User: The target is a bacterial DUF2442 domain-containing protein.

Target sequence: MLHLIKQINRVEPFKLNVLFNTGETKTVDLNQKLIDWSRSENSKFKDLLNPDYFMTVKLNTDLETVYWDNGIDFCPDSLYDWGK

Starting minibinder, the first template: MSLLKFKKVVRLFAKYQAYRIFGIFASDKNKIKKEVKKLDKYKANKILKNFKEEIVKIIKKYSNLEKKEGLKKAYDEIELFIQEKIDEVYISLQ

In silico complex, binder last:
């Protein structure tokens, strides 16, 4: 099933609690993903390891996905699979 | 086309290819194909040309694994590939 993010309920470093189009609410812990994916010198993922920057996450209501102003986003299907 | 929309198109294509290569029946398969086709007016085919070979290569790498494990590994690697390559490809299409 294709997932969409309907709402961001809570944000913590480095967790998102989100409502999916399925009606399910899940908490996604991104800490380890961000560490693993920020290994390149110029990785934009490094910005997200700053707690204050992580907290600036936004919802694009047209595309129904979360994103940061530096261009990083995550696929809603991945967030659903990673979430608990 | 915005960067976020561009990423969405590439991810939909990747999901379609994963279903095809893993031999998965999914009610979503035809819906995904229709969504990718609707994005043709946004130059989706041109965008996908730049990612197609590598996405398929990643999926095939894990296609011999147990289906659930293989898909998880493939999607994680595809997501990282998209995020690492997206700026270069996106700029080249402007």
């Amino acid at each position: 099933m294709l997932h969409l993010i309907k709402q961001i309920n809570r944000v913590e470093p480095f967790k998102l609690n989100v409502l999916f189009n399925t009606g399910e609410t899940k908490t996604v812990d991104l800490n380890q993903k961000l560490i693993d994916w920020s290994r390149s010198e110029n990785s934009k993922f490094k910005d997200l390891l700053n707690p204050d920057y992580f907290m600036t996450v936004k919802l694009n209501t047209d595309l129904e996905t979360v994103y940061w102003d530096n261009g990083i986003d995550f696929c809603p299907d991945s967030l659903y699979d990673w979430g608990k | 086309m915005s960067l976020l929309k561009f990423k969405k198109v590439v991810r939909l294509f990747a999901k379609y290819q994963a279903y095809r290569i893993f031999g998965i029946f999914a009610s979503d398969k035809n819906k995904i194909k229709k969504e990718v086709k609707k994005l043709d007016k946004y130059k989706a085919n041109k965008i996908l040309k730049n990612f197609k070979e590598e996405i398929v290569k990643i999926i095939k790498k894990y296609s011999n694994l147990e289906k659930k494990e293989g898909l998880k590994k493939a999607y994680d690697e595809i997501e990282l590939f998209i995020q690492e390559k997206i700026d270069e490809v996106y700029i080249s299409l402007q």

Advisor: All structures and binding changes here are computed predictions, not measurements.

User: Could changing the binder's leucine 3 to phenylalanine, lysine 5 to arginine and glutamate 79 to proline boost binding?

Advisor: No, predicted binding falls sharply, with no reliable complex. Glu79 rests against the target's Trp37, and proline may disrupt its helix, though no substitution is isolated.

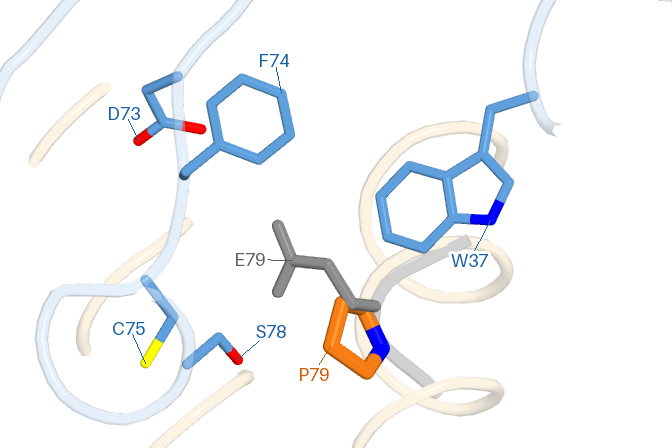
Glutamate 79 to proline, overlaid on the template's pose near target Trp37 and Asp73, with the old side chain gray, the new orange and target residues blue. Throughout, dashed lines are the polar contacts of just the one model drawn; the text counts only contacts that most of the models share.

User: Does aspartate 87 to leucine leave binding unchanged?

Advisor: Yes, predicted binding is about level. Leucine gives up a salt bridge in the fourth helix and only grazes the target's Lys44, so that charge pair seems dispensable. The template stays.

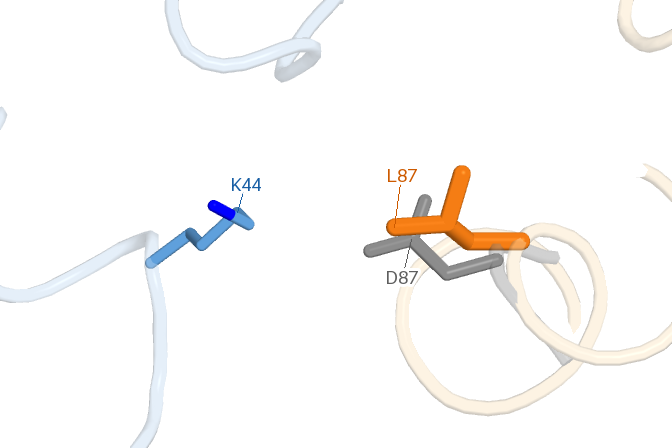
Aspartate 87 to leucine, beside target Lys44.

User: Is leucine 4 to phenylalanine likely to harm binding?

Advisor: No, it is predicted to help, and this becomes the template. In the first helix, leucine touches the target's Asn60, Leu63, Tyr67 and Asp73. Phenylalanine keeps the last two and adds Gly71, perhaps because a flat ring fits against tyrosine and exposed glycine backbone.

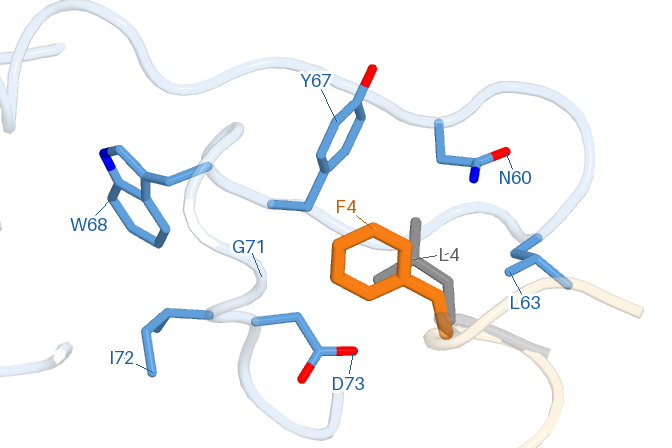
Leucine 4 to phenylalanine, near target Tyr67, Gly71 and Asp73.

User: Could serine 2 to histidine, lysine 5 to leucine and lysine 72 to leucine strengthen binding?

Advisor: No, predicted binding is far weaker, with no dependable pose. Only Lys5 even brushes the target, at Leu63, so the contacts don't explain this.

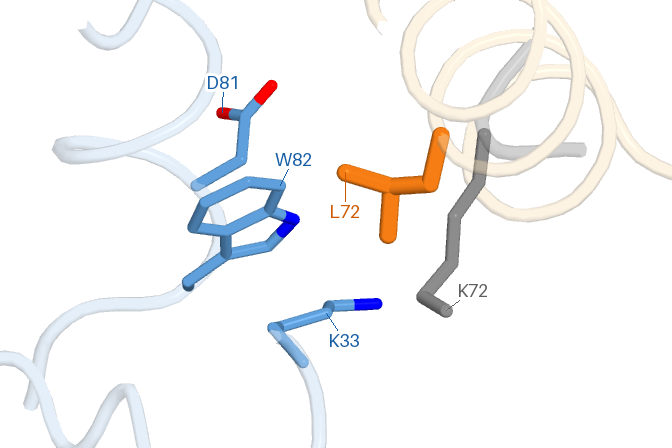
Lysine 72 to leucine, near target Lys33, Asp81 and Trp82.

User: Do phenylalanine 4 to leucine, isoleucine 91 to alanine and serine 92 to alanine leave binding unchanged?

Advisor: Yes, roughly, in the prediction, so the template keeps Phe4. Leucine trades the target's Gly71 for Leu63, and neither alanine makes steady contact. New contacts, from binder Lys8 to the target's Leu63 backbone and binder Asp76 to its Trp82, may offset losing the ring.

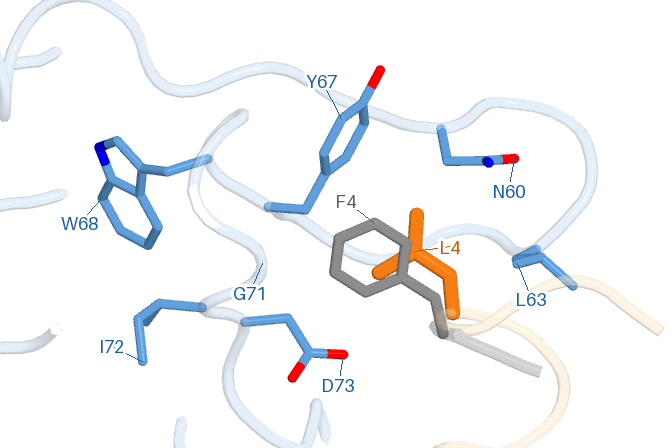
Phenylalanine 4 to leucine, near target Leu63, Tyr67 and Gly71.

User: Is phenylalanine 4 to glutamate likely to be harmful?

Advisor: Yes, the predicted harm is large, and no credible complex forms. Glutamate probably fails because it replaces nonpolar packing with a negative charge beside the target's Asp73.

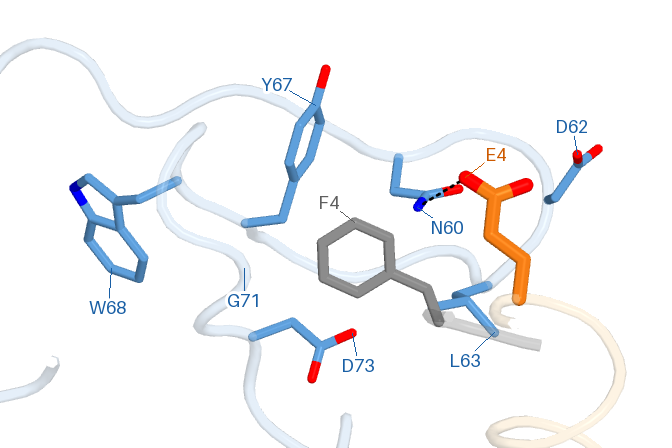
Phenylalanine 4 to glutamate, near target Tyr67 and Asp73.

User: Could serine 2 to phenylalanine, leucine 80 to methionine and aspartate 87 to glutamate improve binding?

Advisor: No, they likely reduce it. Met80 still meets the target's Trp37, Glu87 still pairs with its Lys44, and Phe2 makes no lasting contact. The contacts leave the decline unexplained.

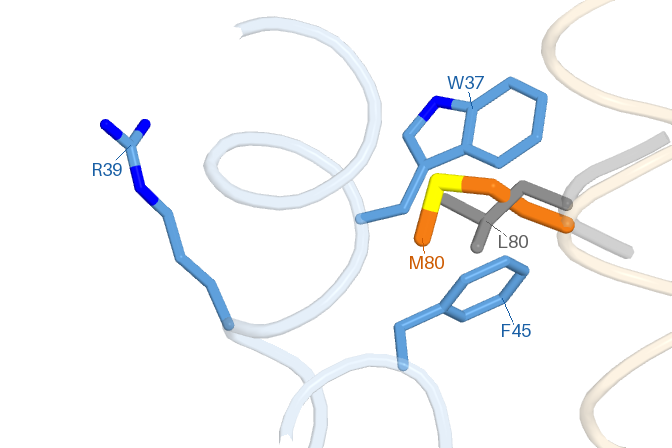
Leucine 80 to methionine, near target Trp37, Arg39 and Phe45.

User: Does lysine 7 to asparagine leave binding unchanged?

Advisor: No, predicted binding goes down. Lysine hydrogen-bonds to the target's Gly71 backbone and forms a salt bridge with its Asp73. With the shorter, neutral asparagine, the binder sits differently and this residue merely skims the target's Met1, suggesting lysine helps set the pose.

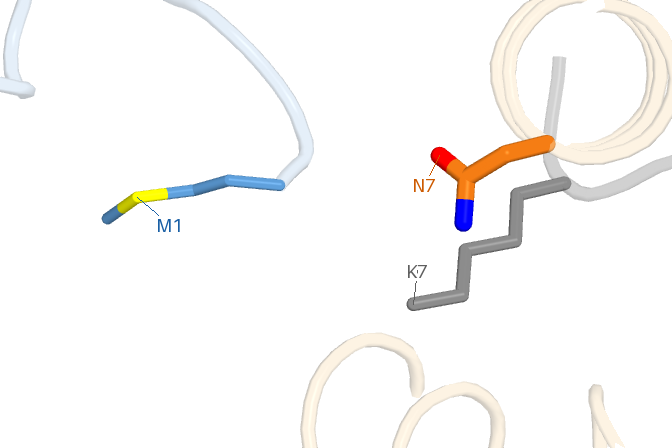
Lysine 7 to asparagine near target Met1, with the template overlaid on the new pose.

User: Are phenylalanine 4 to histidine, arginine 11 to tyrosine and aspartate 87 to glutamate likely to hurt?

Advisor: Yes, severely in the prediction, which finds no trustworthy pose. Histidine is a more polar ring, and tyrosine cannot replace Arg11's salt bridge to the target's Asp73. Either could contribute.

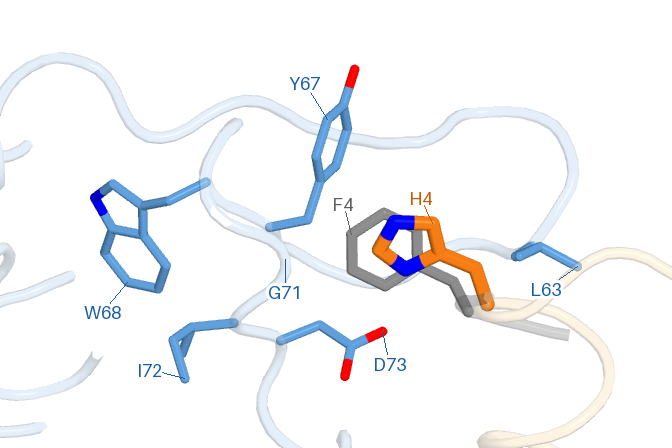
Phenylalanine 4 to histidine, near target Tyr67, Gly71 and Asp73.

User: Could leucine 3 to asparagine, lysine 7 to asparagine and aspartate 87 to tryptophan boost binding?

Advisor: No, binding likely weakens. Asn3 and Asn7 hydrogen-bond to the target's Gly71 backbone and Asp73 respectively, while Trp87 hardly reaches its Lys44. Two salt bridges disappear, and the earlier single substitutions point to Lys7's as the costlier.

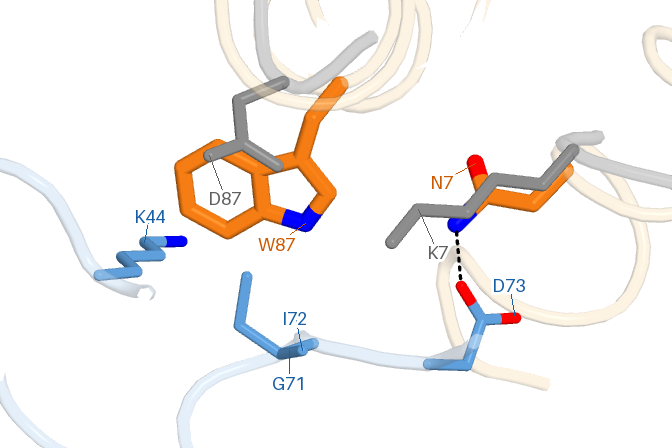
Lysine 7 to asparagine and aspartate 87 to tryptophan, with target Asp73 and Lys44.

User: Do arginine 11 to methionine, glutamate 35 to glutamine and glutamate 84 to glutamine leave binding unchanged?

Advisor: No, predicted binding drops steeply, without a convincing complex. Of these, only Arg11 steadily contacts the target, at Asp73 and Cys75, so its lost charge is the leading suspect.

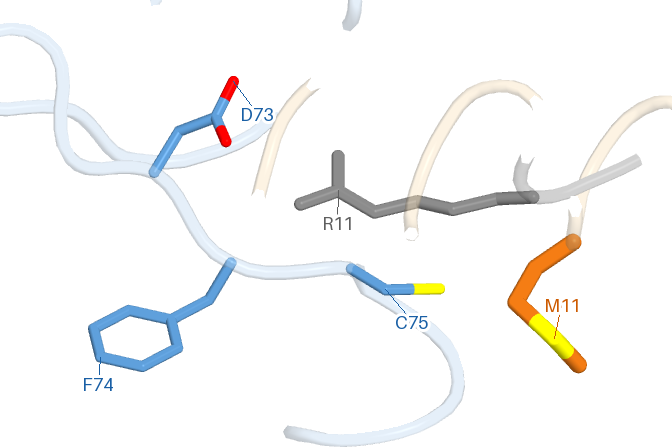
Arginine 11 to methionine, near target Asp73 and Cys75.

User: Are tyrosine 75 to arginine, leucine 80 to phenylalanine and glutamine 83 to asparagine likely to be harmful?

Advisor: No, the predicted benefit is large, and this design becomes the template. Unlike tyrosine, Arg75 engages the target, lying against Ser78 and pairing with Asp81. Phe80 extends leucine's contact with the target's Trp37 to Arg39 and Phe45. Asn83 loses a hydrogen bond to the target's Asp73 side chain, but keeps its backbone and Phe45, and adds Ile72. Charge pairing and broader aromatic packing plausibly help, though the credit can't be divided.

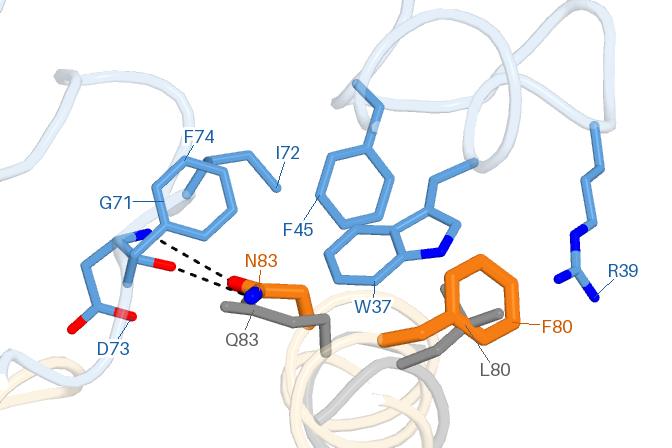
Glutamine 83 to asparagine and leucine 80 to phenylalanine, near target Trp37, Phe45 and Ile72.

User: Could glutamate 79 to valine strengthen binding?

Advisor: No, it likely weakens it greatly. Valine keeps the target's Trp37 and Phe74, adds Trp82 and removes a negative charge near Asp73, but loses the hydrogen bond to its Cys75 backbone. That bond may matter, and valine also suits helices poorly. Binder Lys72 loses its salt bridge to the target's Asp81 too.

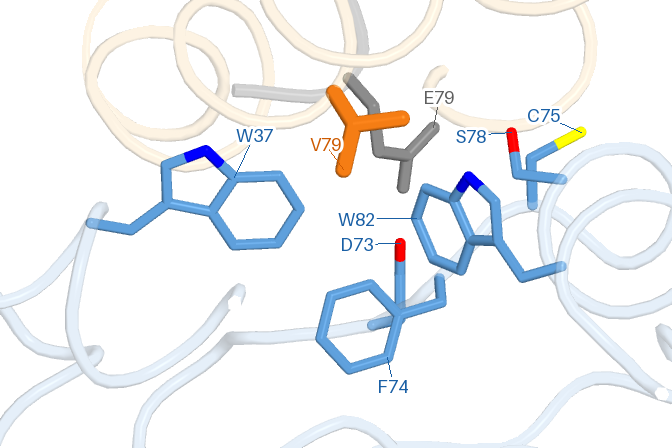
Glutamate 79 to valine, near target Trp37, Phe74 and Cys75.

User: Does lysine 72 to serine leave binding unchanged?

Advisor: Yes, it is predicted to stay about level, and the template stands. The salt bridge to the target's Asp81 goes, while binder Glu79 gains a hydrogen bond to its Ser78. Binder Arg75 may be partner enough for Asp81.

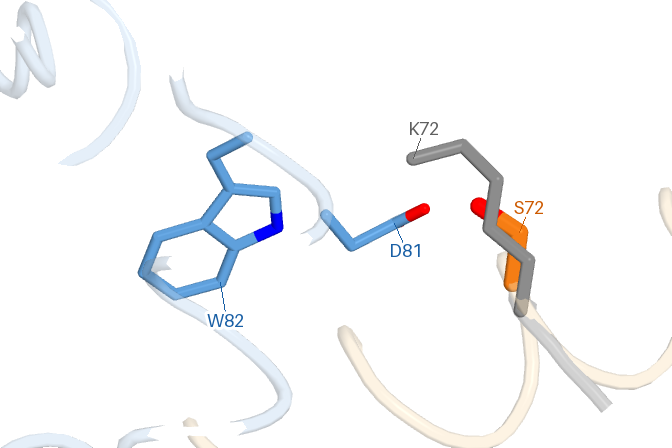
Lysine 72 to serine, near target Asp81 and Trp82.

User: Are tyrosine 16 to glycine, lysine 72 to serine and glutamate 88 to aspartate likely to hurt?

Advisor: Yes, predicted binding declines. Ser72 alone is tolerated, and neither other position steadily touches the target. Glycine and aspartate may destabilize their helices.

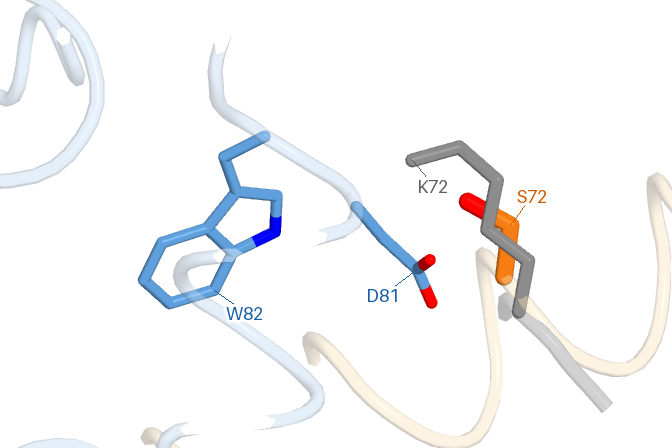
Lysine 72 to serine, with target Asp81 and Trp82.

User: Could lysine 5 to glutamate improve binding?

Advisor: No, binding likely stays level, leaving the template as it is. Glutamate sits closer against the target's Leu63, but charge here seems to matter little.

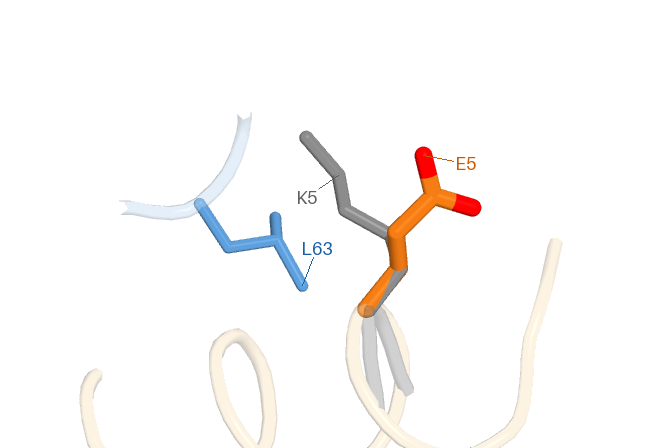
Lysine 5 to glutamate, beside target Leu63.

User: Do lysine 5 to glutamate, lysine 31 to glutamate and glutamate 88 to aspartate leave binding unchanged?

Advisor: No, predicted binding goes down. Glu5 again meets the target's Leu63, Glu31 reaches its Leu2, and Asp88 makes no steady contact. Binder Lys7 loses its salt bridge to the target's Asp73, which may outweigh those gains.

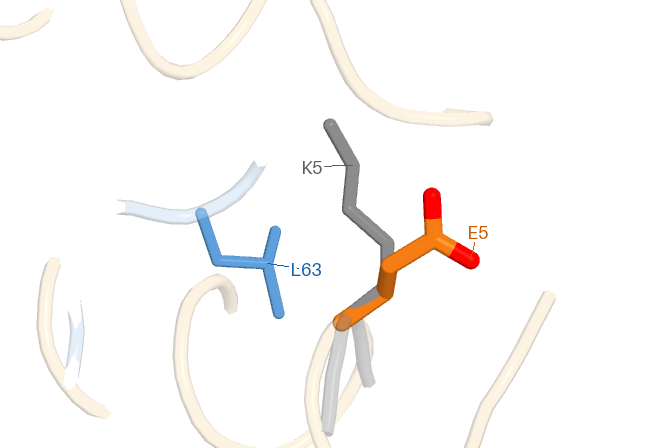
Lysine 5 to glutamate, with target Leu63.

User: Is arginine 75 to asparagine likely to be harmful?

Advisor: Yes, the predicted loss is large, with no reliable pose. Asparagine presumably lacks the reach and charge to cover the target's Ser78 and pair with its Asp81.

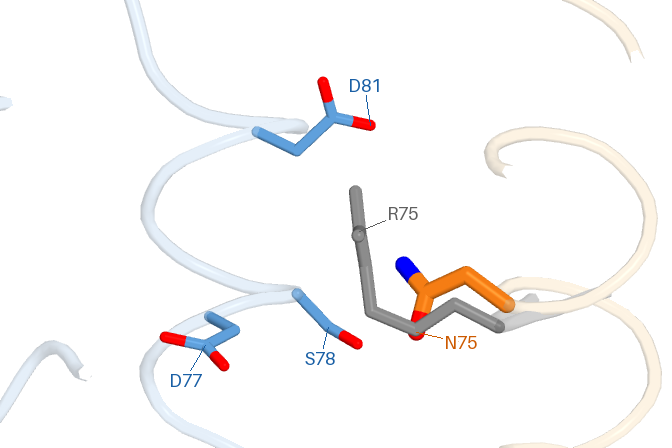
Arginine 75 to asparagine, overlaid on the template's pose near target Ser78 and Asp81.

User: Could leucine 3 to lysine, phenylalanine 4 to lysine and phenylalanine 80 to aspartate boost binding?

Advisor: No, predicted binding is far poorer, and no dependable complex emerges. Charges replace both rings that rest on the target's Tyr67, Trp37 and Phe45, probably stripping away nonpolar packing.

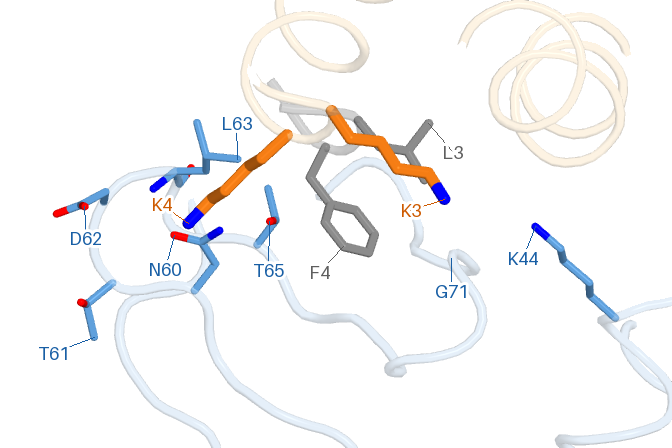
Phenylalanine 4 to lysine and leucine 3 to lysine, overlaid on the template's pose near target Leu63 and Gly71.

User: Which design is best overall, and what does this target want?

Advisor: The best carries leucine 4 to phenylalanine, tyrosine 75 to arginine, leucine 80 to phenylalanine and glutamine 83 to asparagine. It has a confidently modelled interface and is predicted to bind far better than the start.

Its sequence: MSLFKFKKVVRLFAKYQAYRIFGIFASDKNKIKKEVKKLDKYKANKILKNFKEEIVKIIKKYSNLEKKEGLKKARDEIEFFINEKIDEVYISLQ

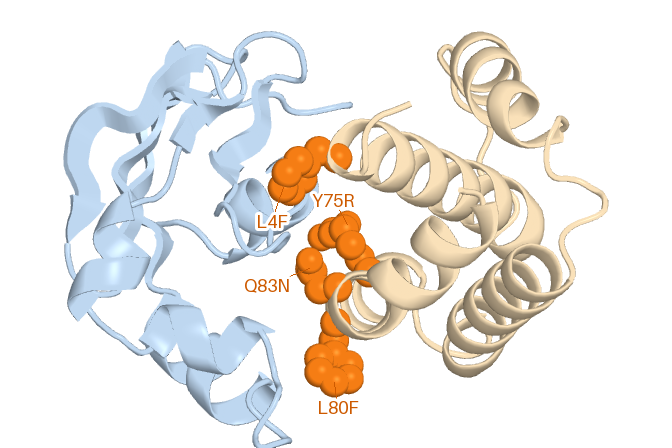
The final complex, with the target pale blue, the binder pale orange and side chains differing from the start as orange spheres.

The predictions favor long, positive side chains facing the target's aspartates: binder Lys7 and probably Arg11 at Asp73, and binder Arg75 at Asp81. They favor nonpolar packing from binder position 4 onto the target's Tyr67, with phenylalanine or sometimes leucine. Binder Glu79 and Asn83 hydrogen-bond to the target's backbone, and Phe80 covers its Trp37 and Phe45, though Phe80 and Asn83 are never introduced alone.

Binder positions 5, 72 and 87 appear more forgiving. The predictions argue against charges replacing the two phenylalanines, neutral residues replacing Lys7, Arg11 or Arg75, and valine or probably proline at position 79.